# Replacements in a minibinder against a bacterial thioesterase

The target was a bacterial thioesterase.

Target sequence: MPFVHEVEVLEADIDNLGHASNLVYLRWVQDAALAHSTALGFSEQAYLARGQAWVVRKHEIEYLRATVAGDRLRIETRVTTMKAANSLRKTEIYRASELVCRASTDWVYVDLARGRPARIPDDMRSAFPLEP

Starting binder sequence: MTLEEHIQKALNLLKRLGPGGLEVESYEIYSHYADMLLRQGDKEVEVRVEYANDAKTEEELEAQFIDFMEMVDEFIKWPFGIEVDLEEELAAQ

Predicted starting complex, target first:
Amino acid sequence: MPFVHEVEVLEADIDNLGHASNLVYLRWVQDAALAHSTALGFSEQAYLARGQAWVVRKHEIEYLRATVAGDRLRIETRVTTMKAANSLRKTEIYRASELVCRASTDWVYVDLARGRPARIPDDMRSAFPLEP
Amino acid sequence: MTLEEHIQKALNLLKRLGPGGLEVESYEIYSHYADMLLRQGDKEVEVRVEYANDAKTEEELEAQFIDFMEMVDEFIKWPFGIEVDLEEELAAQ
């Protein structure tokens, strides 16, 4: 089952057209990924303490329906594959039963000091369920 | 075939693919790591990829081979290069 992250669209999220800014959806996608990893014991601080980080290589994002302040969104996110240093994450954002945004994110695990891909640690690899 | 022999065949294919030599310029294979000179655009970079080499079954050997090749693939595809200023790219996330 995918990890669920819930968000309410705020007035601050709204652009001059009266709807949530496209930039905000990307923020929600990344927030959900971090919330998922944090729930599994891998906070942003935990990554930095290792001298490592997940870096996005590619986002694909589709904006399917506009949202407005006060909308309650359910964000479903899952890791579909995990290779030696790469993972693919799929994220879907719903308002009730309606899909409003869909994303696919290609993440690379890197060693910050060397600026190079690093193997995903075994404990981290074991912690994330894979949901193809 | 040993794991080293599988790796050597794979790296030879990468070295020979396409006009102008593609992702692997040269390599040396040792019992638990391979050193490679990789070509990325106009840059060449030296990398060491460590690998497990203690398989007792054909299944384990295949898994070790796939793990090695996935690391090689990621190094070849690394869009930020191997430069120290990675923090600027991460901060843009």

All structures and changes in binding were computed, and none was checked by experiment.

## K77E

Predicted binding of K77E was far weaker than that of the starting design, which remained the parent. Binder Lys77, in helix 2, had lain against the like-charged target Arg57. Glutamate offered a complementary charge, yet the mutant could not be placed reliably on the target, a result the contacts did not explain.

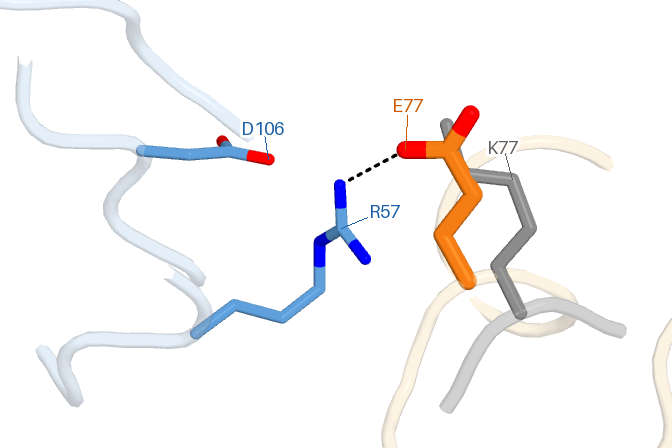
K77E beside target Arg57 and Asp106, with the old side chain gray, the new one orange and target residues blue. Dashes in these pictures mark polar contacts in a single prediction; the text counts only contacts that most of the models share.

## S31D/E74Y/Q93N

According to the structural model, S31D/E74Y/Q93N greatly decreased binding. Binder Glu74, in helix 2, had formed a salt bridge with target Arg57 and touched target Ala85, Val108 and Pro117; the other replacements were in loops without steady contacts. No dependable complex emerged. Tyrosine may have been too bulky, although its effect was not isolated.

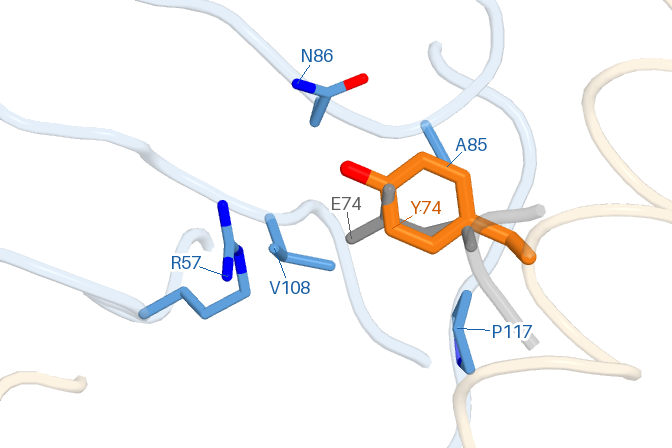
E74Y among target Arg57, Ala85, Val108 and Pro117.

## F75H

For F75H, predicted affinity fell sharply. Binder Phe75, in helix 2, had rested against target Arg116 and Pro117, whereas the mutant's placement was uncertain. In this parent, the smaller, more polar ring may have packed less well.

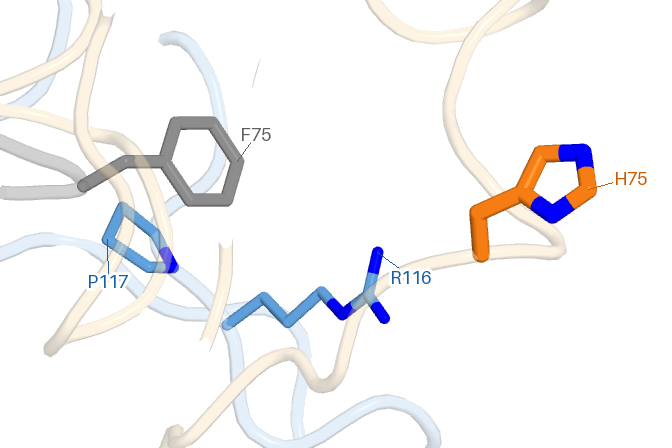
F75H, overlaid on the parent's pose, beside target Arg116 and Pro117.

## H6F/K77E/W78F

H6F/K77E/W78F was predicted to be highly detrimental to binding. Binder Trp78, in helix 2, had covered target Val55, Val108, Val110 and Pro117 and hydrogen-bonded to the backbone of target Gly115; binder His6 had no steady contact. Phenylalanine lacks tryptophan's ring NH, but the mutant gave no reliable complex, and K77E alone had already done comparable harm.

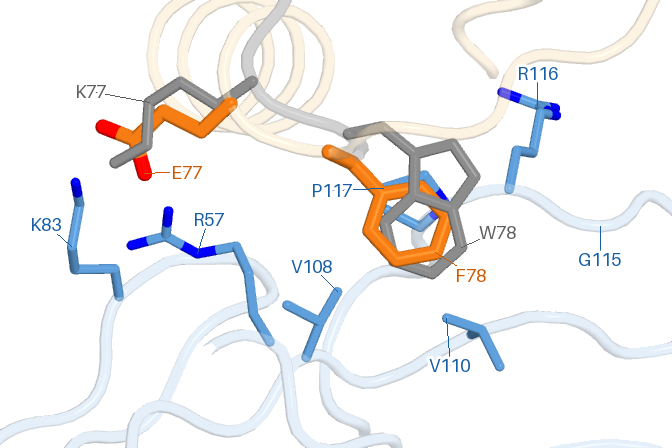
W78F and K77E near target Arg57, Val108, Val110 and Gly115.

## E74A

With E74A, the binder was expected to bind more readily, and this mutant became the parent. Alanine kept only the contact with target Pro117, giving up the salt bridge to target Arg57. The binder shifted: its Glu83 took over that bridge, its Phe80 met target Arg116, and its Trp78 lost the hydrogen bond to target Gly115. A small side chain probably let helix 2 settle more favorably.

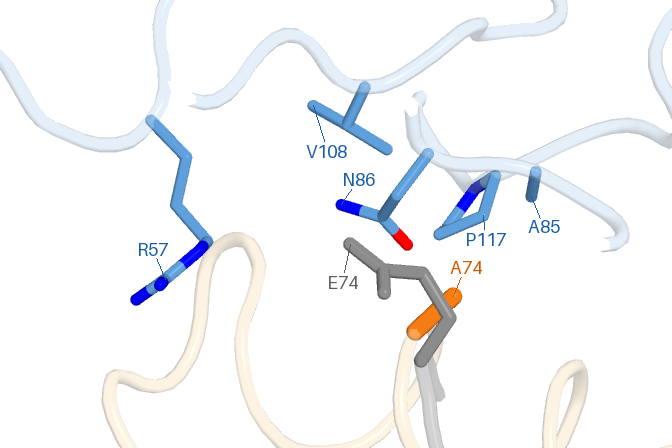
E74A among target Arg57, Ala85, Val108 and Pro117.

## L38F/F75H/K77E

Against the parent, L38F/F75H/K77E was stronger in predicted binding and was carried forward. Binder His75 kept the packing on target Pro117 and added hydrogen bonds to target Arg116. Binder Glu77 stayed against target Arg57, while position 38, in strand 2, remained without steady contact. The binder moved again, bringing its Met71 onto target Ala118 and losing the new Phe80 and Glu83 interactions.

F75H and K77E had each been harmful in the starting design. Ala74 may have allowed a geometry that suited them, though their pairing or L38F could also have mattered.

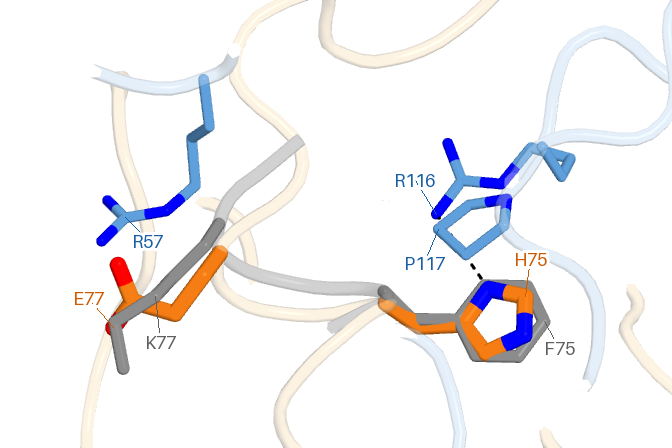
F75H and K77E beside target Arg57, Arg116 and Pro117.

## I29Q/H75Q/Q93N

In the model, I29Q/H75Q/Q93N decreased binding severely. Binder Ile29 had no steady contact and Gln93 only grazed target Trp54, so the likeliest cause was loss of the His75 ring beside target Arg116 and Pro117. No trustworthy complex was available to check this inference.

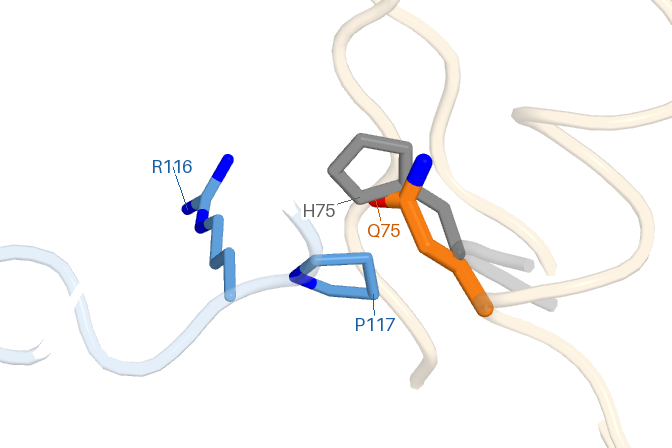
H75Q beside target Arg116 and Pro117.

## E50D/E70R/L90K

For E50D/E70R/L90K, computed affinity dropped far below the parent's. Binder Glu50 had made a backbone hydrogen bond to target Arg119, and binder Leu90 had brushed target Leu112. Glu70, in binder helix 2, had lain against target Lys83 and hydrogen-bonded to the backbone of target Ala84. Arginine there might repel the lysine, but the mutant's position was unresolved and the cause was not isolated.

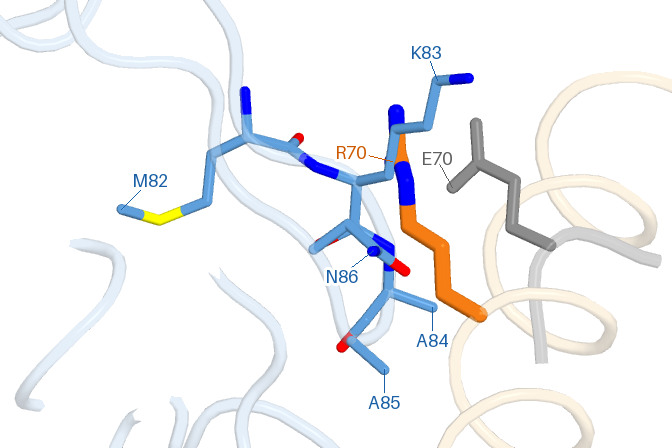
E70R, overlaid on the parent's pose, near target Lys83, Ala84 and Ala85.

## D67L

For modelled binding, D67L was strongly detrimental. Binder Asp67, in helix 2, had formed a salt bridge with target Arg119. Leucine cannot pair with that charge, and the mutant found no well-defined placement, suggesting that the bridge was an anchor.

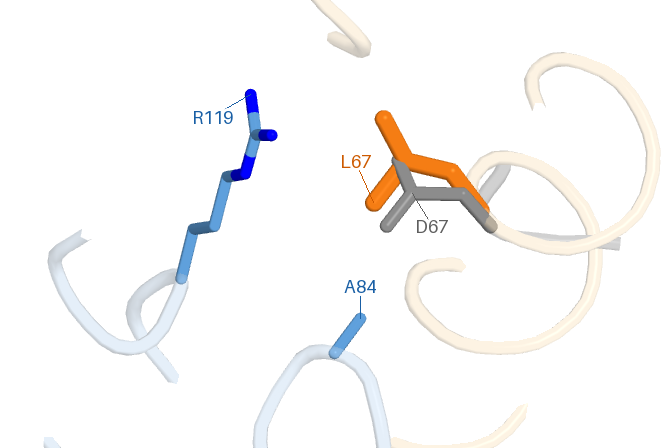
D67L near target Ala84 and Arg119.

## M71R

Carrying M71R, the binder was predicted to bind much less readily. Met71, in binder helix 2, had nestled among target Ala84, Ala85, Ala118 and Arg119. No convincing complex formed, plausibly because a positive charge suited neither the alanine methyl groups nor the neighboring arginine.

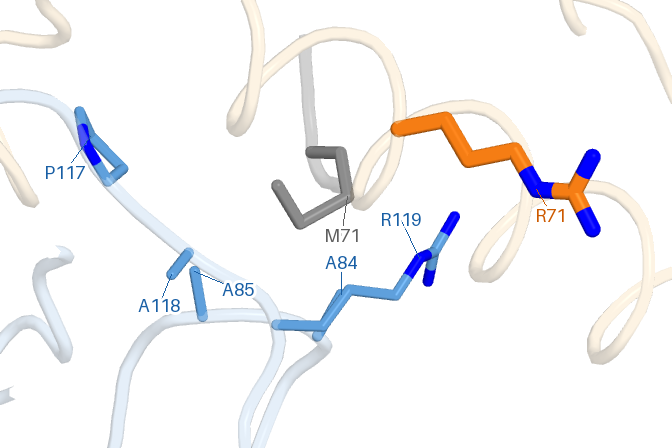
M71R, overlaid on the parent's pose, among target Ala84, Ala85, Ala118 and Arg119.

## W78Y

W78Y gave stronger predicted binding than the parent and replaced it. Binder Tyr78 kept the contact with target Val108, reached target Arg57 and made a backbone hydrogen bond to target Arg116, while giving up target Val110, Gly115 and Pro117. Binder Ile82 now covered target Val108 and Val110, perhaps compensating for the smaller ring.

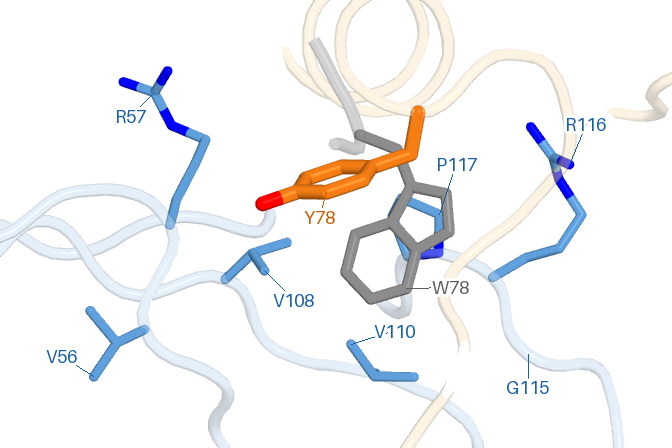
W78Y among target Arg57, Val108, Val110 and Arg116.

## Y27F/Y78W/P79A

According to the model, Y27F/Y78W/P79A increased binding, and it became the parent. The restored binder Trp78 spanned target Val55, Val108, Val110, Gly115 and Pro117 and regained its hydrogen bond to the glycine backbone. Binder Ala79 lost proline's backbone hydrogen bond to target Arg116, and position 27, in strand 1, still had no steady contact.

As the binder shifted, its Glu46 made a backbone hydrogen bond to target Arg116 and its Glu83 again bridged to target Arg57, at the cost of its Ile82 packing and His75 hydrogen bonding. Removing proline may have let helix 2 seat tryptophan better, but P79A was not tested alone.

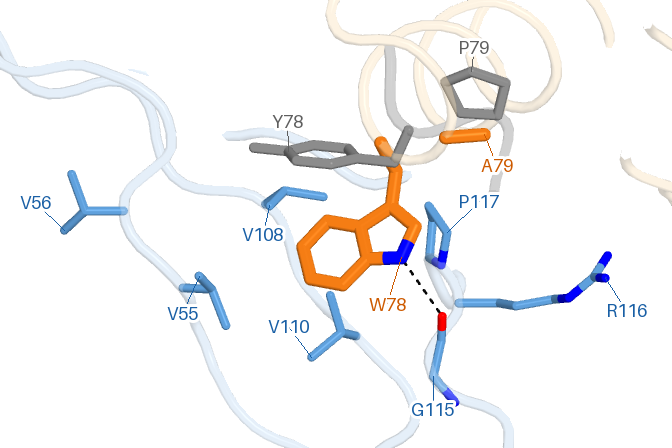
Y78W and P79A near target Val55, Val108, Val110, Gly115 and Pro117.

## E70D/A74V/E83M

For E70D/A74V/E83M, expected affinity fell steeply. Binder Asp70 preserved glutamate's contacts, and binder Val74 added packing on target Ala85 and Val108. However, the binder's loop residue Met83 could not bridge to target Arg57, and its Trp78 no longer packed against target Gly115. Either the lost charge or the extra bulk at position 74 could have contributed.

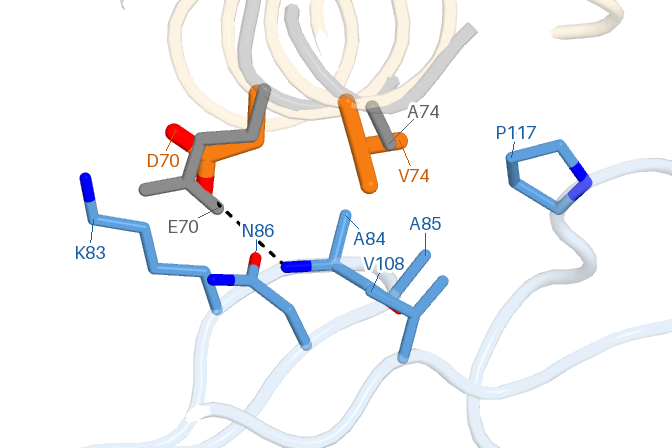
A74V and E70D near target Lys83, Ala84, Ala85, Val108 and Pro117.

## V49Y/A74T/D85Y

V49Y/A74T/D85Y was computed to be very detrimental to binding. Binder Thr74 added a contact with target Ala85, but binder Tyr85 lost aspartate's salt bridge to target Lys83. Binder position 49 still only skimmed target Arg119. Although binder His75 gained a hydrogen bond to target Pro117, the binder lost its Glu50 hydrogen bond and some packing on target Gly115 and Arg116. Enlarging position 74 may again have disturbed its neighbors, though the replacements were not separated.

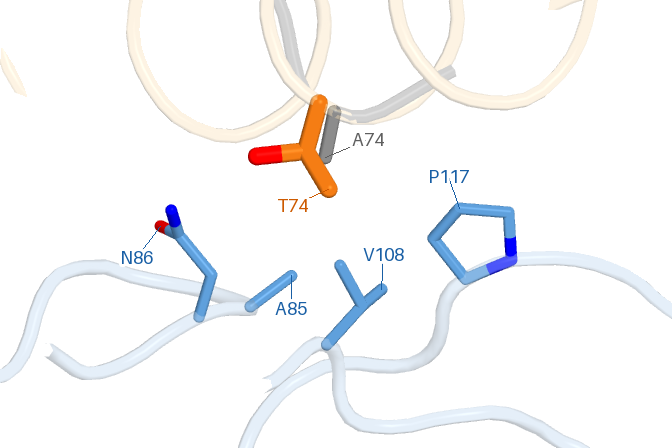
A74T among target Ala85, Asn86, Val108 and Pro117.

## E46W/M71F/H75D

With E46W/M71F/H75D, the modelled binder bound far less readily. Binder Phe71 added a contact with target Pro117, and binder Asp75 traded ring packing for a salt bridge to target Arg116. Position 46, in binder strand 3, lost its backbone hydrogen bond to that arginine, and binder Trp78 lost its packing on target Gly115. The new contacts apparently did not offset these losses.

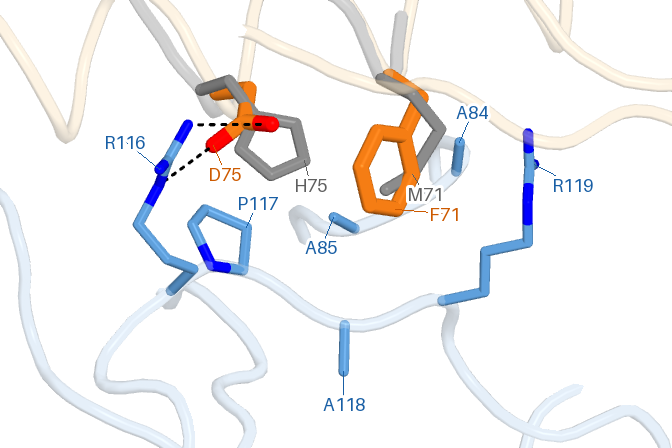
M71F and H75D near target Ala84, Arg116, Pro117 and Arg119.

## E83R

E83R was roughly equivalent to the parent in predicted binding and was not adopted. This binder loop residue exchanged a salt bridge with target Arg57 for one with target Asp106. Having both charges within reach probably allowed one pairing to substitute for the other.

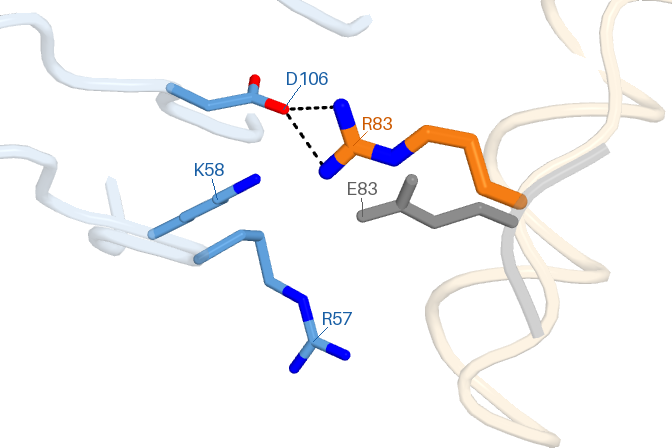
E83R near target Arg57, Lys58 and Asp106.

## H75N/E77P/E83I

The model indicated that H75N/E77P/E83I greatly decreased binding. Binder positions 77 and 83 both lost salt bridges to target Arg57, and binder Asn75 kept contact with target Pro117 but not Arg116. The binder shifted, drawing its Trp78 off target Val108. Proline may also have distorted helix 2, but no single cause was established.

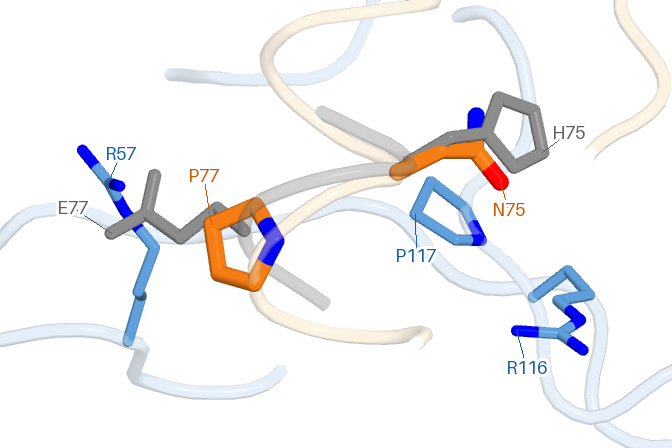
H75N and E77P beside target Arg57, Arg116 and Pro117.

## Final design and target preferences

The best design carried Y27F/L38F/E74A/F75H/K77E/P79A. Its interface was modelled with confidence, and its predicted binding far exceeded that of the starting design.

Final sequence: MTLEEHIQKALNLLKRLGPGGLEVESFEIYSHYADMLFRQGDKEVEVRVEYANDAKTEEELEAQFIDFMEMVDAHIEWAFGIEVDLEEELAAQ

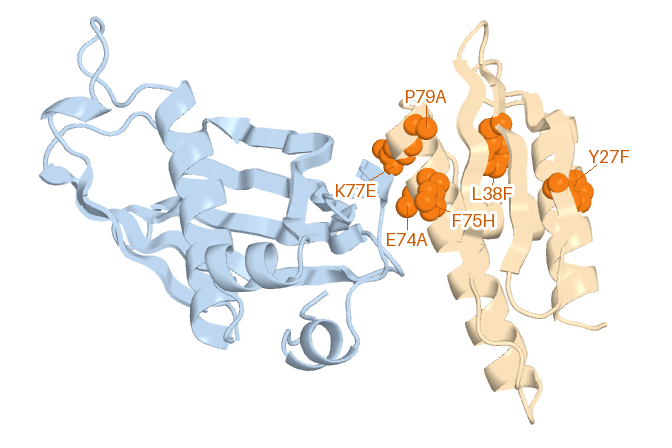
The final complex, with the target pale blue, the binder pale orange and side chains that differ from the start as orange spheres.

The predictions favored an interface carried by binder helix 2. Its core was a large aromatic residue at 78 over the target's valines (best as tryptophan alongside Ala79), a small alanine at 74, and methionine at 71 against the target's loop alanines. Histidine suited position 75 in designs containing Ala74 and Glu77.

Around this core, the predictions favored acidic binder residues facing basic target residues: Asp67 with Arg119, Glu70 and Asp85 with Lys83, and Glu77 and Glu83 with Arg57, although arginine served about equally at 83. Binder positions 46 and 50 added backbone hydrogen bonds.

The clearest changes to avoid were leucine in place of the acid at 67 and arginine at 71. Enlarging Ala74, removing the ring at 75, and placing arginine at 70 or proline at 77 also appeared unfavorable, but were seen only alongside other replacements.